# A nanobody against a DUF1795 domain-containing protein

The target is a DUF1795 domain-containing protein from Microbacteriaceae.

Target sequence: MTGADTTTAGWRTRATAAGGFRVPAGWIDDDRTGALAVVRPEVAANPNGTFRENAVLSVVESAGDIVADSSNAIAEARAMLPWSHVVSVTPWPEGPFERRMQFLYEYEGVTVAVTKFTGTTRGGRVDLTCSAGLDTYPAMIGTFDSIAALSPLELLS

Starting nanobody, numbered sequentially rather than by an antibody scheme: DVQLVESGGGLVQPGGSLRLSCAASGRTFRDHPMGWFRQAPGKEREFIGAITPRGGYTYYAVSEKGRFTISRDNSKNTLYLQMNSLRPEDTAVYYCAALRRFGRLSKEEDYAYWGQGTLVTVSS

Computed backbone of the complex, before any changes:
């Protein structure tokens, strides 16, 4: 496949405490307390929807290995609001992260779909949490996967 | 713990250049994002810029982009600040700092270890 670099033309890489964070073209910084970085599109994919897509890079305490960190990430997703549902958990061998999971939850009447990538470092568990309303999520999955695969994080593996 | 010592400060004329160094002790230097801050007389300490643990990426305060360059040499446990086109308003005590853990690169409160500072005076 020869289109990956072309389809990410115009993307930028921003510095974070965990290294480089690859940001889609036209996405803006929307950082908040508790995260290393937060980015979102300037214009929501569904202008009539109430949920704006975003990608959040964060660090939490690590159990010291990827198997334990994955178990904790799954437990965290299941402990979100009563209506969260884990859809998949898979290895992610193509990028700096080690696990990829998908789950759904309800937020203010919107079903939110999430792809979450997890990797273990010496200093913590690094999560990339990419969210979209369920109506726009299928169109966003490739973008989310590209953020994970192309982010040159310095402390993973 | 990481101990940090800045050097290279001094008197320089407007338009001049100066390179600051920050020597770190300890085997964990390469695991820390590093930042540069400065405090001008009568002002609060302000963020200049930061560099990722392996040196692949830098982030600068908007006002400093283009004149200042941050680099690091992990084999020498040393952080650098190259300052060009210096102006009298760049007069300040310059500090290097290391994040304790993963944190926000530009937020002073997320930095755990600090040097004592080196004075830069830009004056005719």

No measurements stand behind the structures and binding outcomes described here; all are computed predictions.

## The CDR3 loop and the CDR2 turn

The first step, Leu99Val/Phe102Ile, alters the binder's CDR3, where Leu99 grazes target Ala17 and Phe102 rests against target Ala17, Ala18, Leu36 and Val59. Modeling suggests that the binder loses much of its affinity, so the starting design remains the baseline. No reliable complex emerges. The smaller, β-branched side chains may cover this nonpolar patch poorly, though their effects cannot be separated.

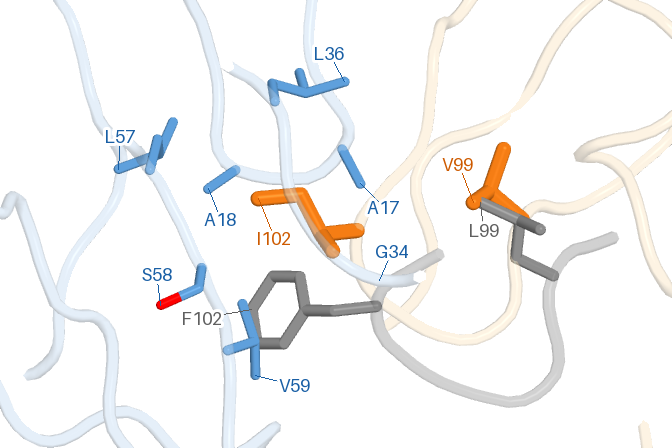
Leu99Val/Phe102Ile near target Ala17, Leu36 and Val59, with old side chains gray, new ones orange and target residues blue. Dashes in these pictures mark polar contacts in a single prediction; some don't hold up in repeat predictions, and the text doesn't count them.

Gly55Gln adds a side chain in CDR2, where the glycine only brushes target Glu154. Predicted affinity goes down sharply, and the variant cannot be placed with confidence. Glycine allows backbone angles that strain other residues, and this turn may depend on them.

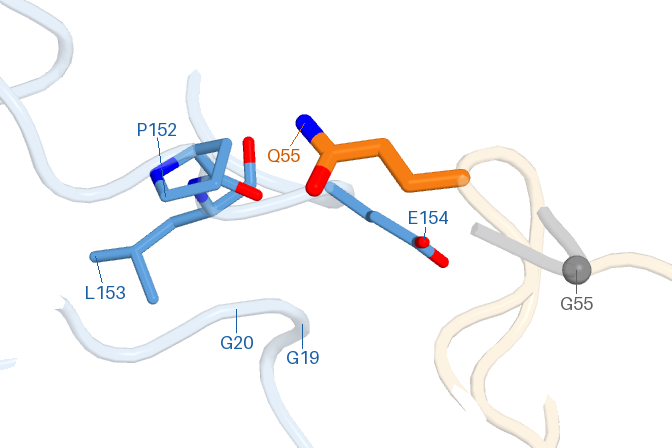
Gly55Gln, overlaid on the baseline pose, near target Pro152, Leu153 and Glu154.

Phe102Ile/Arg104Asp removes the ring lying against target Leu36 and Val59 and reverses the charge of binder Arg104, which has no steady partner. The pair is expected to leave the nanobody a much weaker binder. Its contacts are uncertain. Loss of the ring is a plausible cause shared with the first step, but neither step isolates it.

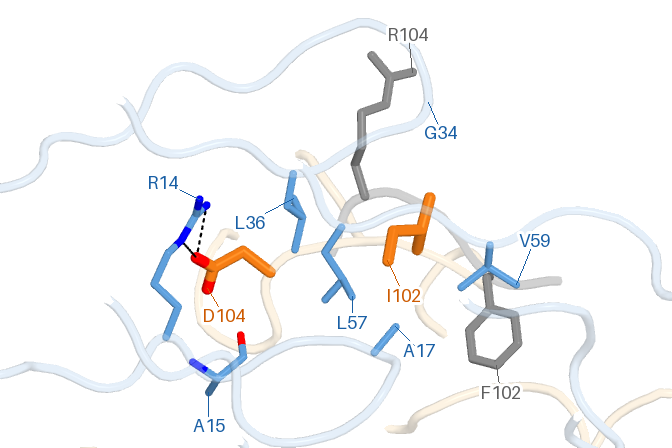
Phe102Ile/Arg104Asp with target Arg14, Ala17, Leu36 and Val59.

## The surface around target Ala15 and Ala17

Tyr57Leu replaces a CDR2 ring that spreads over target Thr13, Ala15, Gly19, Gly20 and Pro152. In summary, the prediction is a large setback, with no dependable binding geometry. Such small target residues leave backbone exposed, and a flat ring probably covers them better than a branched aliphatic chain does.

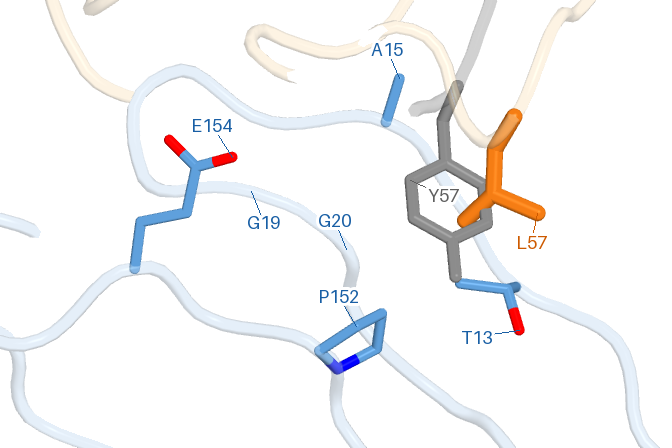
Tyr57Leu with target Thr13, Ala15, Gly19, Gly20 and Pro152.

Pro33Asn changes the CDR1 residue that sits against target Ala17. The substitution is predicted to be strongly affinity-reducing, and the asparagine's contacts cannot be assigned. Proline likely offers both a restrained backbone and a nonpolar face for the alanine methyl group, and a flexible amide supplies neither.

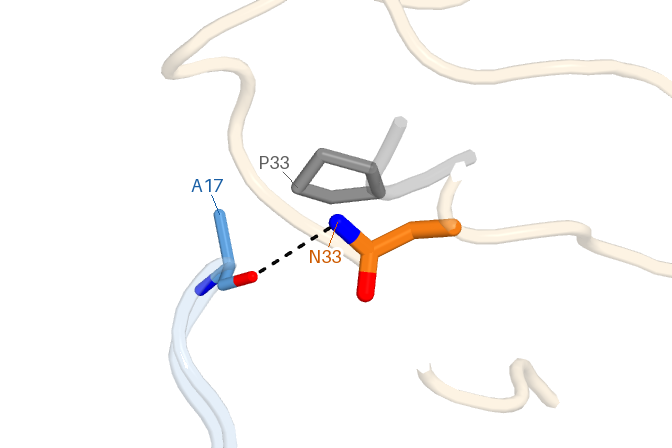
Pro33Asn beside target Ala17.

Gly55Leu/Phe102Leu puts leucine in place of both the glycine near target Glu154 and the ring on the Leu36 and Val59 patch. Set against the baseline, this variant is modeled as a far weaker binder, without a well-defined placement. Strain in the turn, altered nonpolar packing or both could be responsible.

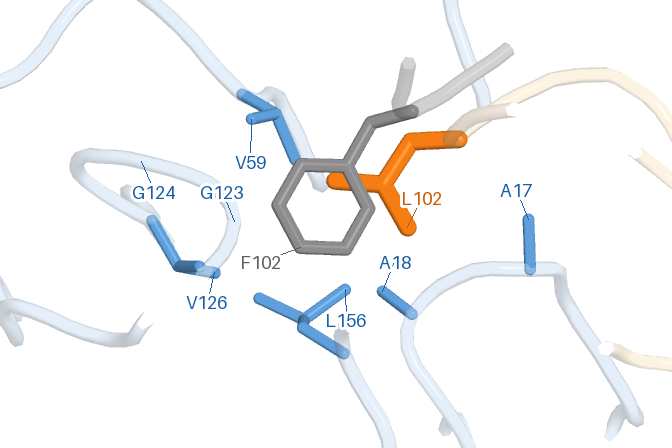
The Phe102Leu part of this step, with target Ala17, Ala18, Val59 and Val126.

Leu105Phe enlarges a CDR3 side chain that lies along target Ala15, Thr16 and Ala17. Modeling suggests a large loss of affinity and gives no trustworthy arrangement of the two proteins. Since both side chains are hydrophobic, the site appears to select for size and shape.

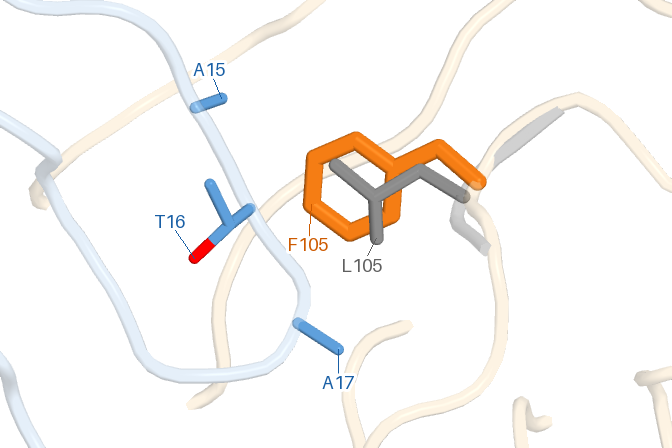
Leu105Phe, overlaid on the baseline pose, with target Ala15, Thr16 and Ala17.

Tyr57His/Leu105His changes two binder residues that both touch target Ala15, one from CDR2 and one from CDR3. Predicted affinity falls steeply, leaving the new contacts unresolved. The polar imidazole may suit this largely nonpolar surface poorly at either position, but this step cannot apportion the loss.

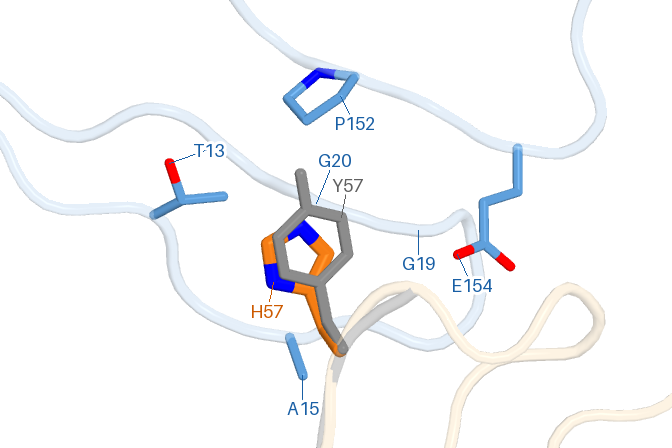
The Tyr57His part of this step, overlaid on the baseline pose, with target Ala15, Gly19, Gly20 and Pro152.

## The aromatic contacts and their neighbors

Phe102Leu now stands alone, replacing the ring that meets target Ala17, Ala18, Leu36 and Val59. Swapping it in is expected to leave a weaker binder, though the loss is less severe than with Gly55Leu/Phe102Leu. Leucine keeps target Leu36 and Val59 and adds Ser58, but gives up both alanines. The broader ring apparently spans the patch better. The comparison also suggests that Gly55Leu carries a cost of its own.

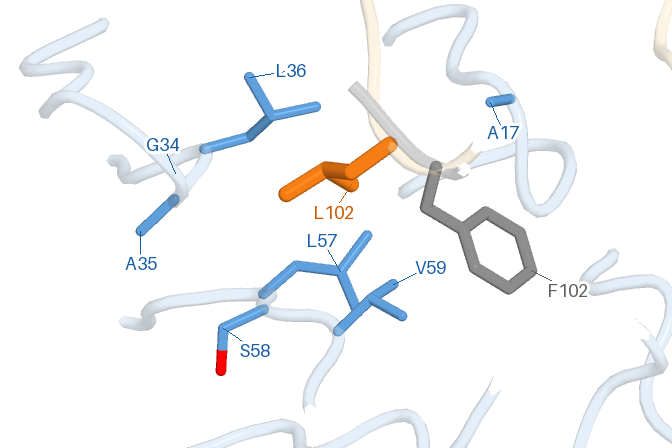
Phe102Leu with target Ala17, Leu36, Ser58 and Val59.

Tyr57Asn puts a short amide where the ring covers target Gly19, Gly20, Pro152 and their neighbors. The computed result is a major setback, and no convincing complex forms. With leucine also faring badly here, the likely requirement is tyrosine's broad face, which neither a smaller polar nor a smaller nonpolar group reproduces.

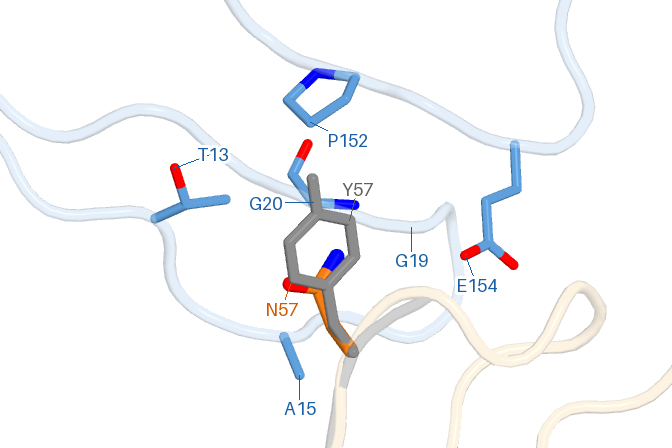
Tyr57Asn, overlaid on the baseline pose, with target Ala15, Gly19, Gly20 and Pro152.

Gly56Lys/Phe102Leu again replaces the ring over target Leu36 and Val59, along with a glycine whose backbone hydrogen-bonds to target Glu154. The prediction marks the pair as strongly affinity-reducing, with the binding mode left uncertain. Because Phe102Leu alone costs less, the lysine probably adds to the loss, perhaps by distorting the turn despite a charge that complements the glutamate.

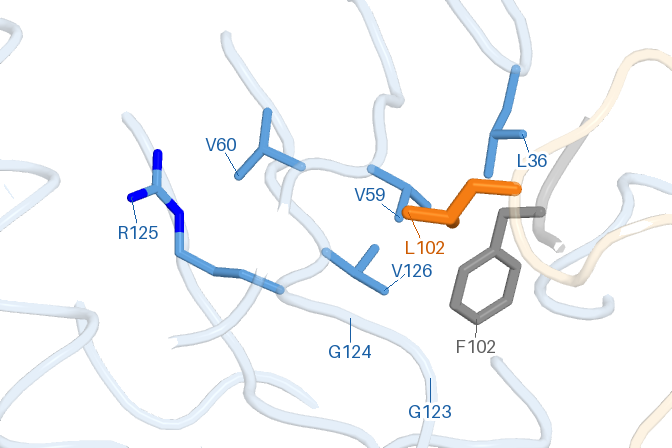
The Phe102Leu part of this step, overlaid on the baseline pose, with target Leu36, Val59 and Val126.

## The charged positions and binder Leu105

Arg54Tyr/Arg104Glu replaces two binder arginines. Arg54 leans on target Glu154 and bonds to it through the backbone, while Arg104 makes no lasting contact. Set against the baseline, still the starting design, the variant is a stronger predicted binder and becomes the new baseline.

Tyr54 keeps the backbone bond, hydrogen-bonds to target Arg122, and lies against Arg122, Glu154 and Leu156. Glu104 forms a salt bridge with target Arg14 and touches Leu36, although it also approaches the like charge of target Asp31. Elsewhere, binder Thr52 gains packing with target Glu154, the binder's own Asp31 loses its salt bridge to Arg122, and Phe102 and Leu105 lose contact with target Ala17. Exchanging positive charges for groups that can pair with the target's arginines plausibly explains the gain, but neither substitution can be credited alone.

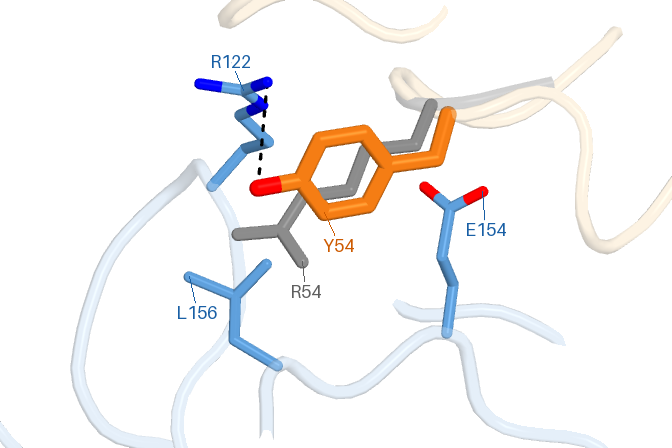
The Arg54Tyr part of this step, with the old binder overlaid on the new pose, near target Arg122, Glu154 and Leu156.

On this baseline, Leu105His changes a residue that touches target Ala15 and Thr16 and shares a main-chain hydrogen bond with Ala15. Modeling suggests that the binder loses a great deal of affinity, and its position becomes unclear. Histidine could in principle keep the main-chain bond, so the side chain is the likelier problem. As with phenylalanine, a rigid ring may not fit where leucine does.

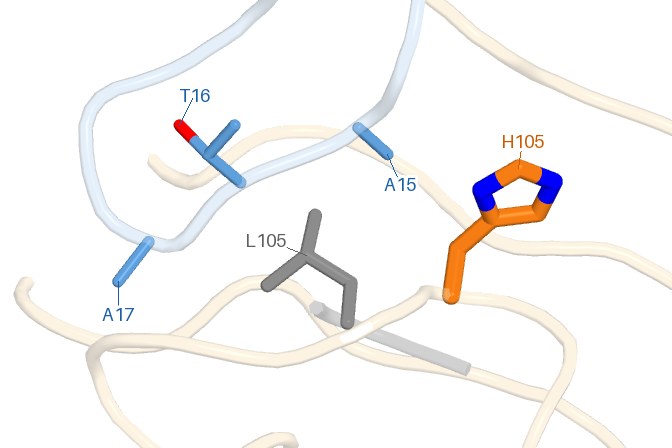
Leu105His with target Ala15, Thr16 and Ala17.

Asp31Glu/Leu105Thr lengthens a CDR1 acid that now only skims target Arg122, and shortens the side chain over target Ala15 and Thr16. Predicted affinity drops far below the baseline, and no contacts can be read reliably. Threonine may offer too little nonpolar surface, although the change at binder position 31 could also contribute.

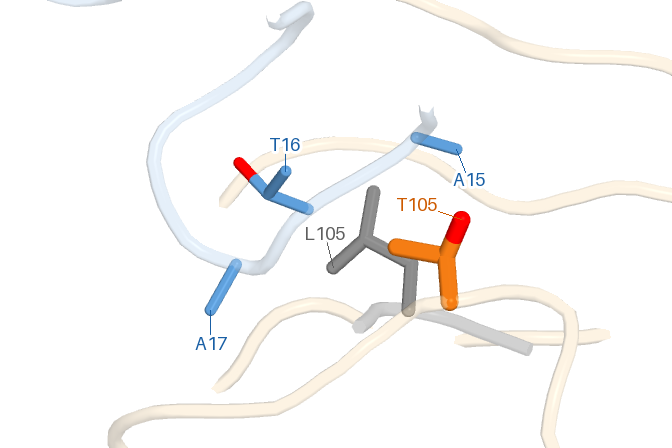
The Leu105Thr part of this step, with target Ala15, Thr16 and Ala17.

Tyr54Glu replaces the ring that hydrogen-bonds to target Arg122 and touches Glu154 and Leu156. Swapping in glutamate is expected to make the nanobody a stronger binder, and the substitution is kept. Glu54 gives up Leu156 but forms a salt bridge with Arg122, retaining its packing against Arg122 and Glu154 and its backbone bond to Glu154. Binder Asp31 also regains its salt bridge to Arg122. Two carboxylates around that arginine seem to outweigh the lost aromatic contact.

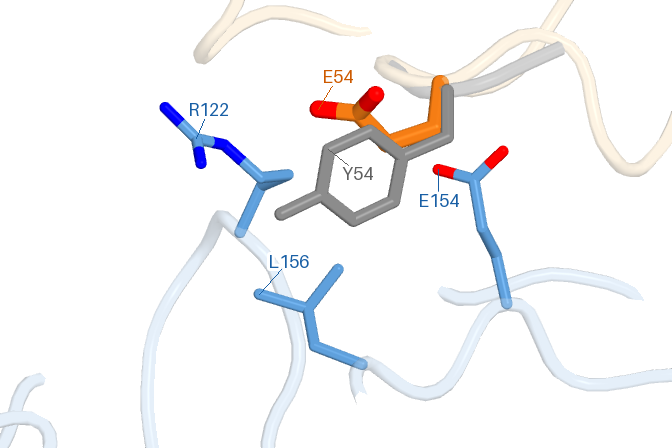
Tyr54Glu with target Arg122, Glu154 and Leu156.

## The interface as a whole

The best design of the series differs from the start by Arg54Glu/Arg104Glu. It is predicted to bind far better, and its interface is modeled with confidence.

Final sequence: DVQLVESGGGLVQPGGSLRLSCAASGRTFRDHPMGWFRQAPGKEREFIGAITPEGGYTYYAVSEKGRFTISRDNSKNTLYLQMNSLRPEDTAVYYCAALRRFGELSKEEDYAYWGQGTLVTVSS

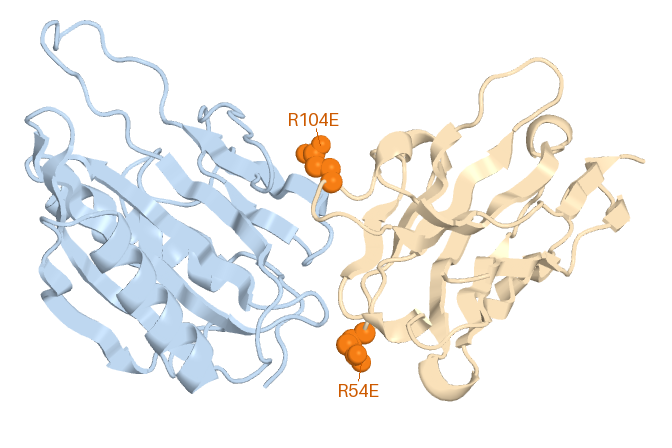
The whole final complex, with the target pale blue, the binder pale orange and the Arg54Glu/Arg104Glu side chains as orange spheres.

The predictions favor a binder that brings acidic side chains to the target's arginines: Glu54 and Asp31 for target Arg122, and Glu104 for target Arg14, though Glu104 is never tested alone. Target Glu154 is held by hydrogen bonds from binder Thr52 and the backbone of residues 54 to 56, where glycine is preferred at 55 and 56.

On the nonpolar surface, they favor the broad ring of Tyr57 over target Gly19, Gly20 and Pro152, Phe102 against target Leu36, Leu57 and Val59, Pro33 on target Ala17, and the aliphatic Leu105 along target Ala15 to Ala17. They disfavor smaller side chains at binder positions 57 and 102, rings at 105, asparagine at 33, and added bulk at the CDR2 glycines.